The starting design was a nanobody, a single-domain antibody, posed against a DUF503 domain-containing protein from a Poribacteria bacterium. Without laboratory measurements, every effect here was called from a structure prediction model's interface score, and the structures are computed too.

Target sequence: MGPLPTVAYFHKGCGCESHPQLTDTFMHIGVCKIRLRIPESHSLKAKRRVVKSLIARLKNRFNIAIAEVEALEAHQFAILAAVSVSNDAVHLNKIISHLITFVETNVEAELVDYETEFFF

Starting nanobody sequence: QVKLEESGGGSVQTGGSLRLTCAASGRTDSILLMGWFRQAPGKEREFVSGILWDGGVTGYADSVKGRFTISRDNAKNTVDLQMNSLKPEDTAIYYCAALTFVDLGGEVKPVFYWGQGTQVTVSS

Computed backbone of the complex, before any changes:
């Protein structure tokens, strides 16, 4: 068997019929793509300051890796991607839920929507 | 594109140690997670350990907890897997993996890059 393909696409989680077995030792990877609107921002500099501040606060509160991944040149929008890992699917879901709640309460950036994917 | 190269595999006796290294090159500024998977003959590839690029949060499969340690070197874009107290059940090809986001036709998507693999053999 040769090496796996260099590029692999992840599918959205929770598409399988059966629940994961509790005895499995596999690590779960959770990815959350978050769309933000920053209505008071009128320049890229102003947007990037708000995004940098939010990312710093998120990393301080949650065990995640996070970066801005889309809309980099937009003055009033940002798309962030956050990733976390756990061998406990319940814990991983809790991290993502609390992260979204924290974002929802942020006054400088409005949560537009989010999309969560879980990978094996 | 991200290129991953593993090194440090080899043969040891039960109870021995090995240290695997994975070097990432190319567009490494978008890596969010790196880790190790392994595949024994006749079995499916399984997760071994991962480390978040920011903050260094680590995860381990239950079968290796307490024996394996993953770490990273920010300056070199490398991750290491220190494997101690090795058992014959650890015999496998070990693959480095990196999760990144790439722009595919105007939409950024998560993409998983793989190394070529390095053989680890643990004899009785």
């Amino acid at each position: 068997m040769g090496p796996l393909p260099t590029v692999a696409y992840f599918h959205k989680g929770c598409g399988c019929e059966s629940h994961p077995q509790l005895t499995d030792t596999f690590m779960h990877i959770g990815v959350c793509k978050i769309r933000l609107r920053i209505p008071e921002s009128h320049s890229l500099k102003a947007k990037r300051r708000v995004v940098k501040s939010l990312i710093a606060r998120l990393k301080n509160r949650f065990n995640i890796a996070i970066a801005e991944v889309e809309a980099l040149e937009a003055h009033q929008f940002a798309i962030l991607a956050a990733v976390s890992v756990s061998n406990d699917a319940v814990h991983l879901n809790k991290i993502i839920s609390h992260l979204i709640t924290f974002v929802e309460t942020n006054v400088e950036a409005e949560l537009v929507d989010y999309e969560t994917e879980f990978f094996f | 594109q991200v290129k991953l190269e593993e090194s440090g595999g080899g043969s040891v006796q039960t109870g021995g140690s090995l240290r695997l290294t994975c070097a990432a090159s190319g567009r490494t500024d978008s890596i969010l997670l790196m880790g190790w998977f392994r595949q024994a003959p006749g079995k499916e590839r399984e997760f071994v350990s991962g480390i978040l690029w920011d903050g260094g949060v680590t995860g381990y499969a239950d079968s290796v907890k307490g024996r394996f340690t993953i770490s990273r070197d920010n300056a070199k874009n490398t991750v290491d897997l220190q494997m101690n107290s090795l058992k014959p059940e650890d015999t496998a090809i070990y693959y480095c993996a990196a999760l990144t986001f790439v722009d595919l036709g105007g939409e950024v998507k998560p993409v998983f890059y793989w190394g070529q693999g390095t053989q680890v053999t643990v004899s009785s």

Numbering ran sequentially along each chain, so the nanobody positions are not those of a standard antibody scheme.

In the starting model, the nanobody lay mainly across the target's β-strands. Its Leu32 (CDR1), Leu52 (CDR2), and Leu99 and Phe101 (CDR3) covered a greasy patch that included target Val31, Ala65, Val69, Ala81 and Val83. Polar contacts framed that patch: the binder's Asp54 formed a salt bridge with target Lys59, Asp62 hydrogen-bonded to target Asn87, and the backbone of Val108 hydrogen-bonded to target Lys33. Framework residues Arg45, Phe47 and Trp114 reached target Leu4 and Met27. Each variant below was compared with the incumbent, the best design up to that point.

The first variant carried Leu99→Gln in CDR3, a swap predicted to compromise affinity for the target. Leu99 had rested against target Val83 in the middle of the greasy patch. The model gave no reliable placement for the variant, so Gln99's own contacts could not be read. A likely reason is that a polar amide suits this oily surface less well than leucine. The starting design remained the incumbent.

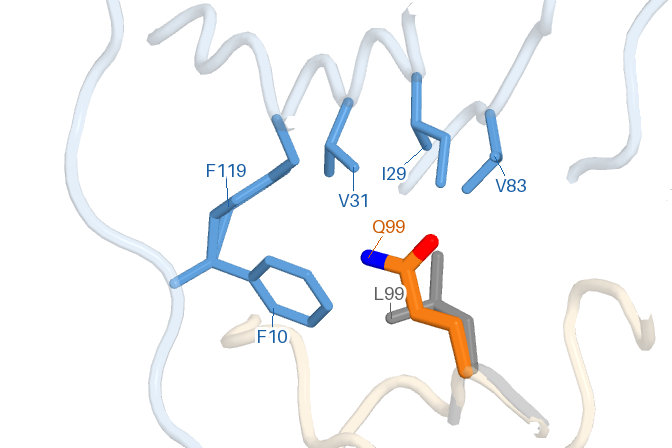
Leu99→Gln laid onto the earlier design's pose, with the old side chain in gray, the new one in orange and target residues Phe10, Ile29, Val31, Val83 and Phe119 in blue. These views use one predicted model apiece and draw its polar contacts as dashes; only those that persist from model to model count as bonds in the text.

Next came Phe112→Leu, near the end of CDR3. Per the model, binding moved downward relative to the incumbent. Phe112 had made only a marginal contact with target Thr6, and the variant's pose was too uncertain to show what Leu112 did instead. The swap kept the side chain greasy but removed its aromatic ring, yet so slight a starting contact does not really explain the loss. The swap was not kept.

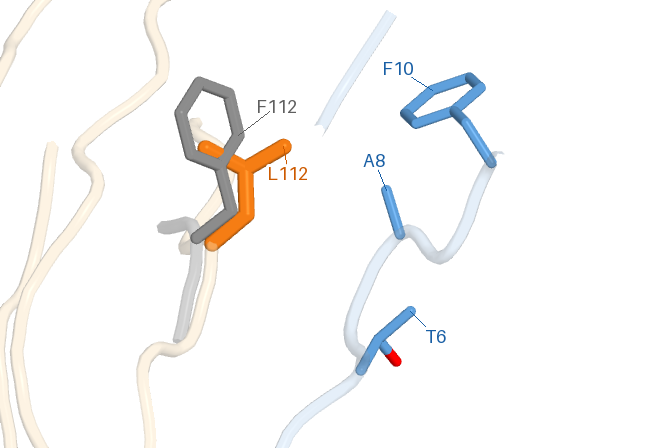
Phe112→Leu, shown with target residues Thr6, Ala8 and Phe10.

The third variant, Asp103→Thr in CDR3, was predicted to stabilize the complex with the target, a plain gain. Asp103 had held no steady contact, whereas Thr103 hydrogen-bonded to target Glu70 and packed against it. Replacing an acid with a neutral hydroxyl probably helped by removing like charge near that glutamate. The pose also shifted: the binder's Val108 now packed on target Lys33, while Arg45 and Trp114 let go of target Leu4. Thr103 was carried forward in the new incumbent.

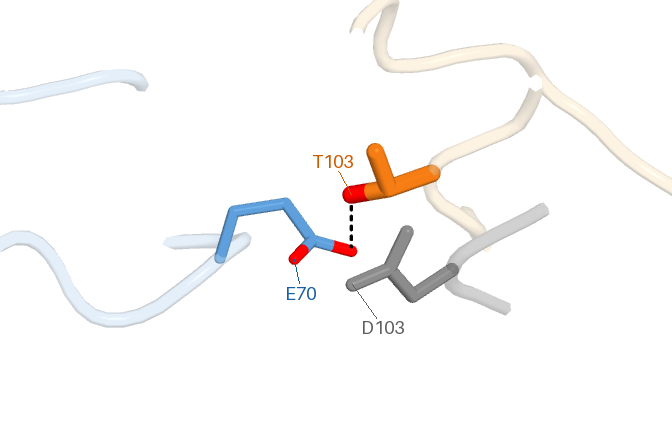
Asp103→Thr, shown with target residue Glu70.

Asp54→Asn followed in CDR2, and the model expected it to compromise affinity severely. In the incumbent, Asp54 packed on target Lys59 and Ala65, formed a salt bridge with Lys59 and hydrogen-bonded to the backbone of target Ile66. Asn54 could not be placed with confidence. Asparagine is close to aspartate in size but has no charge, so losing the attraction to lysine is the likeliest cause. Asp54 stayed.

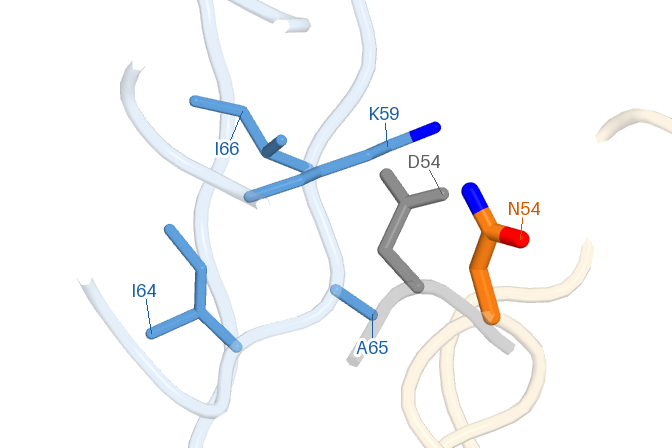
Asp54→Asn, shown with target residues Lys59, Ile64, Ala65 and Ile66.

Phe112→Ile returned to the end of CDR3, now beside Thr103. Relative to the incumbent, modelled binding moved sharply downward. Phe112 was by then packed against target Ile29, Phe119 and Phe120, but no trustworthy pose emerged for Ile112. The smaller side chain has no ring to set against the two target phenylalanines, which may account for the drop. Phe112 was retained.

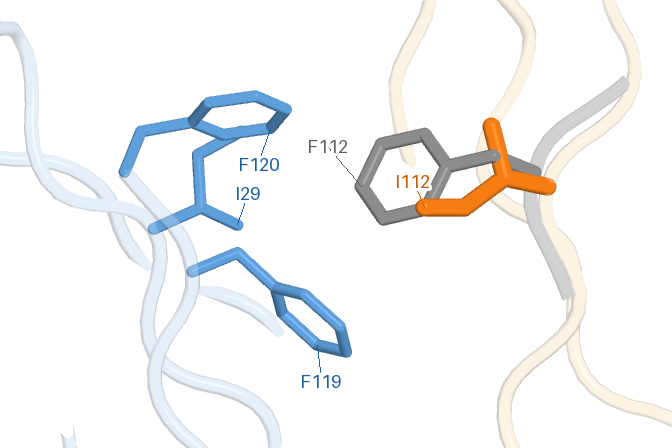
Phe112→Ile laid onto the earlier design's pose, shown with target residues Ile29, Phe119 and Phe120.

Leu33→His changed CDR1, and the predicted outcome was a strongly destabilized complex. Leu33 had packed on target Ile29 and Val83, two strand residues with purely hydrocarbon side chains. The contacts of His33 stayed unresolved. Histidine's polar ring is probably a poor replacement for leucine on such a surface. The incumbent was unchanged.

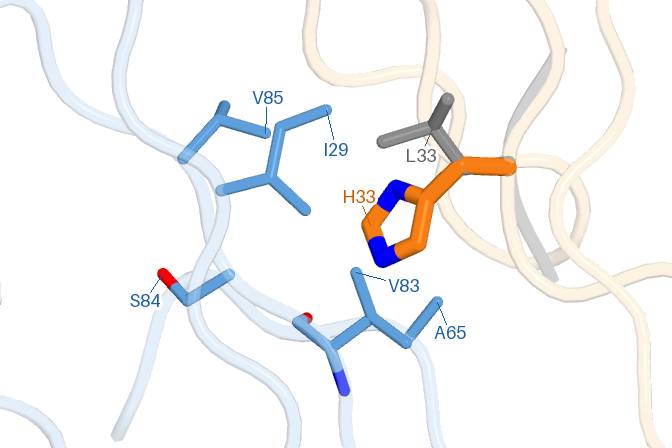
Leu33→His laid onto the earlier design's pose, shown with target residues Ile29, Ala65, Val83, Ser84 and Val85.

Leu33→Arg tested the same position, again from the Thr103 design, and was predicted to compromise affinity for the target by a wide margin. It put the same contacts with target Ile29 and Val83 at stake, and again the model offered no dependable pose. Arginine is long and positively charged, and burying that charge against greasy residues is likely to be costly. Leu33 stayed in place.

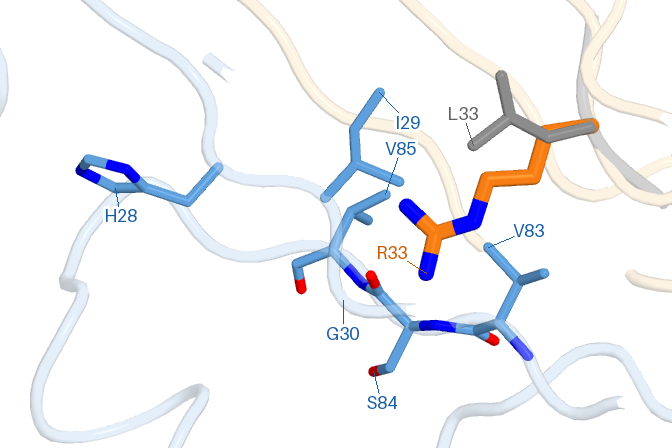
Leu33→Arg laid onto the earlier design's pose, shown with target residues His28, Ile29, Gly30, Val83, Ser84 and Val85.

With Gly55→Asn in CDR2, modelled binding moved far upward from the incumbent. Gly55 has no side chain and had made no steady contact; Asn55 hydrogen-bonded to the backbone of target Ile64. That new polar contact plausibly helped, but the whole pose shifted as well. The binder's Leu33 gained target Val85, and Phe37 exchanged target Phe120 for Pro5 and Ile29. Meanwhile, Phe47 lost target Met27, and Asp54 no longer packed on target Lys59. Asn55 joined Thr103 in the new incumbent.

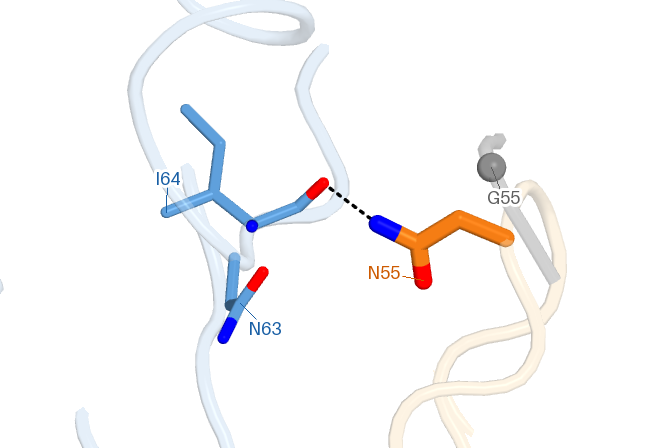
Gly55→Asn, shown with target residues Asn63 and Ile64.

Phe101→Tyr, in CDR3, was predicted to destabilize the complex with the target badly. Phe101 had sat among target Val31, Val69 and Ala81, all small and greasy. Tyr101 had no confident placement. Since tyrosine keeps the aromatic ring, the added polar hydroxyl is the probable problem in these surroundings. Phe101 was kept.

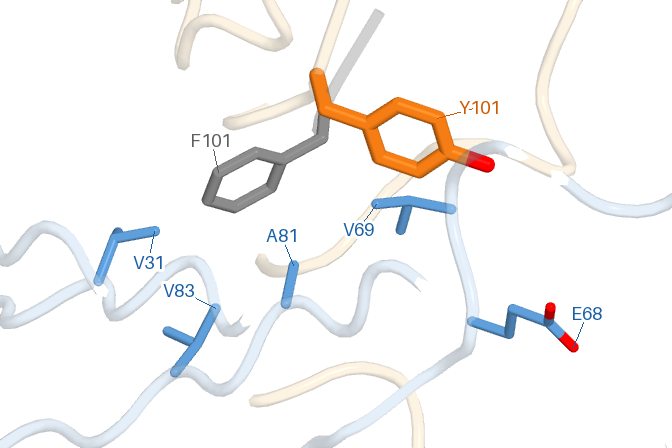
Phe101→Tyr, shown with target residues Val31, Glu68, Val69, Ala81 and Val83.

Trp53→Arg, in CDR2, was predicted to boost affinity for the target by a clear step. Trp53 had made no steady contact despite its size, whereas Arg53 hydrogen-bonded to the backbone of target Ile66. A long polar side chain may simply have found a partner that the tryptophan lacked. Elsewhere, the binder's Asp54 again packed on target Lys59 and Ala65, and Phe37 went back to target Phe120, giving up Pro5 and Ile29. Phe47 lost its contact with target Phe120. The new incumbent carried Thr103, Asn55 and Arg53.

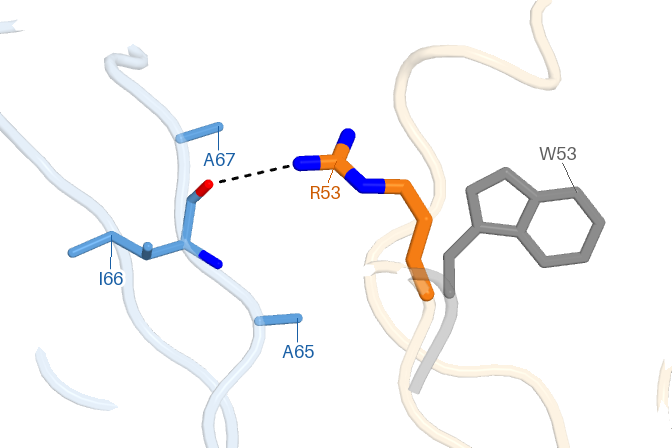
Trp53→Arg, shown with target residues Ala65, Ile66 and Ala67.

For Val57→Asn, also in CDR2, modelled binding moved neither up nor down against the incumbent. Val57 had packed on target Asn63; Asn57 did the same and added a hydrogen bond to it. The neighboring Asn55, however, turned its own hydrogen bond from the backbone of target Ile64 to target Asn63. One polar contact gained and another redirected may have roughly cancelled out. Val57 stayed, as the swap brought no gain.

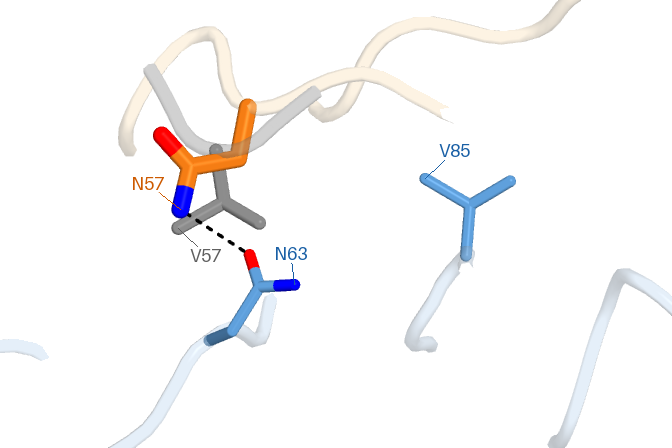
Val57→Asn, shown with target residues Asn63 and Val85.

Asn55→His revisited the position changed earlier from glycine, and the model had it destabilizing the complex with the target, a plain loss. Asn55's hydrogen bond to the backbone of target Ile64 gave way to one from His55 to the backbone of target Lys59, along with packing on that lysine. Target Phe120 lost its contacts with the binder's Phe37, Phe112 and Trp114, though Phe37 gained target Ile29. The bulkier ring probably fitted less well here than the compact amide. Asn55 was retained.

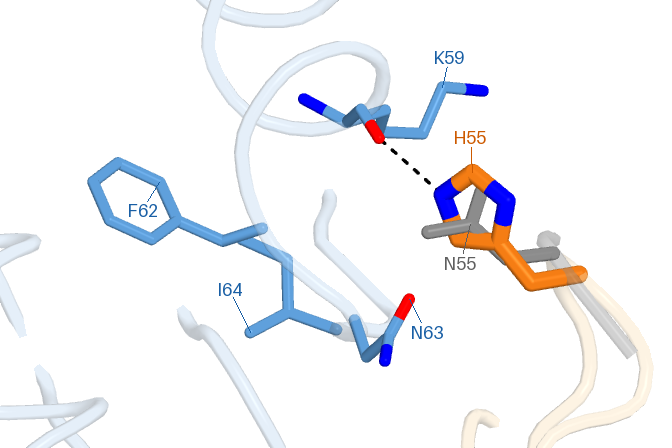
Asn55→His, shown with target residues Lys59, Phe62, Asn63 and Ile64.

Asn55→Tyr put a larger ring at the same position and was predicted to compromise affinity for the target heavily. Tyr55 packed on target Asn63, but the hydrogen bond to the backbone of target Ile64 was gone. The pose shifted too: Phe47 traded target His28 and Ile29 for Met27, and Phe37 traded target Phe120 for Phe10. Asp54 regained its salt bridge with target Lys59, which evidently did not make up the difference. Size is again the likely fault. Asn55 remained.

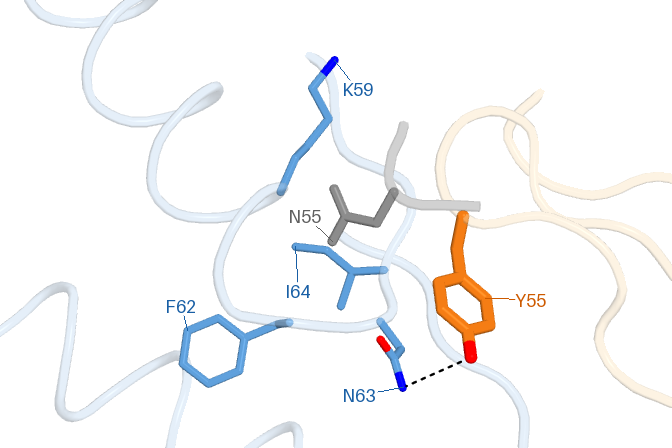
Asn55→Tyr, shown with target residues Lys59, Phe62, Asn63 and Ile64.

Phe112→Ile was then repeated in the incumbent carrying Thr103, Asn55 and Arg53. This time modelled binding held level, moving neither up nor down. Ile112 kept its packing on target Phe120, lost target Ile29 and Phe119, and formed a backbone-to-backbone hydrogen bond with target Thr6. Nearby, Leu99 came off target Val83 and Val108 lost its backbone hydrogen bond to target Lys33, while Phe101 gained target Phe10 and Leu104 gained target Val7. The changed background seems to have made isoleucine tolerable, though the contacts do not show how. Phe112 stayed.

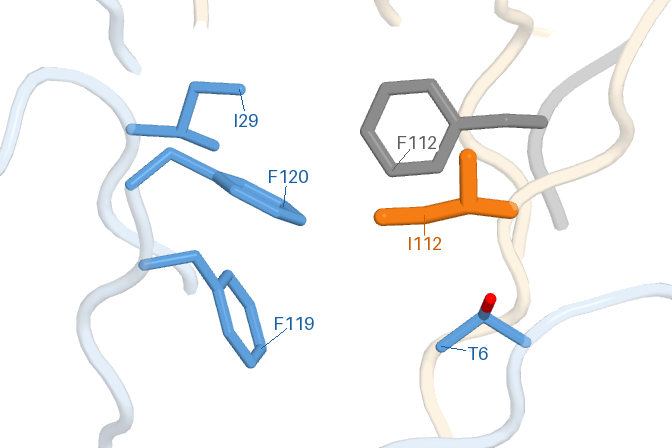
Phe112→Ile in the later background, shown with target residues Thr6, Ile29, Phe119 and Phe120.

Phe112→Ser, in that same incumbent, was expected to destabilize the complex with the target severely. It put the packing on target Ile29, Phe119 and Phe120 at risk, and Ser112 had no pose worth interpreting. Serine is small and polar, so it probably offers this greasy corner very little. The swap was dropped.

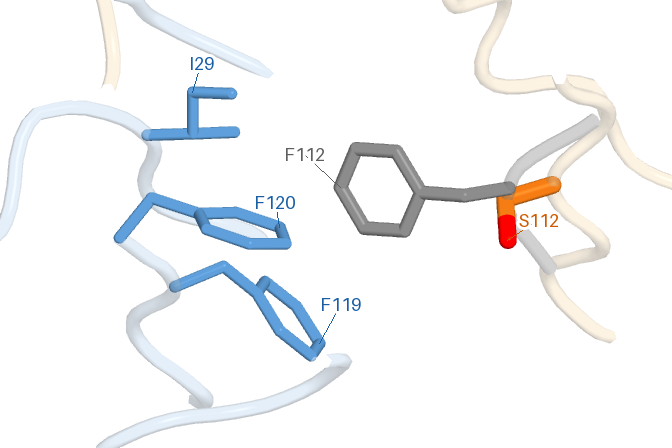
Phe112→Ser laid onto the earlier design's pose, shown with target residues Ile29, Phe119 and Phe120.

The best design overall was therefore the starting nanobody with Asp103→Thr, Gly55→Asn and Trp53→Arg, predicted to bind far better than the start.

Final nanobody sequence: QVKLEESGGGSVQTGGSLRLTCAASGRTDSILLMGWFRQAPGKEREFVSGILRDNGVTGYADSVKGRFTISRDNAKNTVDLQMNSLKPEDTAIYYCAALTFVTLGGEVKPVFYWGQGTQVTVSS

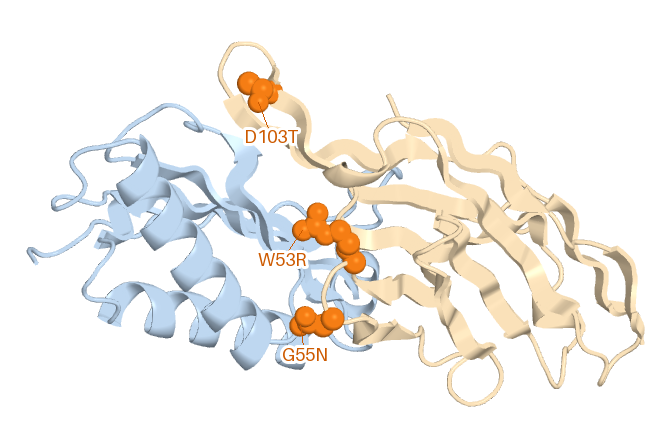
The whole final complex, with the target in pale blue, the binder in pale orange and the side chains that differ from the start as orange spheres.

The predictions favor a binder that covers this target's strands with greasy side chains and places polar ones around them. Leu33, Leu99 and Phe101 faced target residues such as Ile29, Val31, Ala81 and Val83, and every polar swap tried there scored worse, even the single hydroxyl of tyrosine. Leu52 and Leu32 covered the same patch but were never varied. Position 112 favored a large greasy residue against target Phe119 and Phe120; isoleucine's result depended on the background, and serine fared badly.

At the edge, position 54 called for a negative charge near target Lys59. Position 55 suited a compact polar side chain that can reach the backbone of target Ile64, with bulky rings best avoided. Arginine at 53 was favored over a tryptophan that touched nothing steadily, while valine and asparagine scored alike at 57. Near target Glu70, neutral threonine at 103 was preferred to aspartate. The final model still left the binder's Glu107 close to target Glu115, a pairing of like charges that no variant tested. Because the pose shifted with both Asp103→Thr and Gly55→Asn, their gains cannot be assigned to the new hydrogen bonds alone.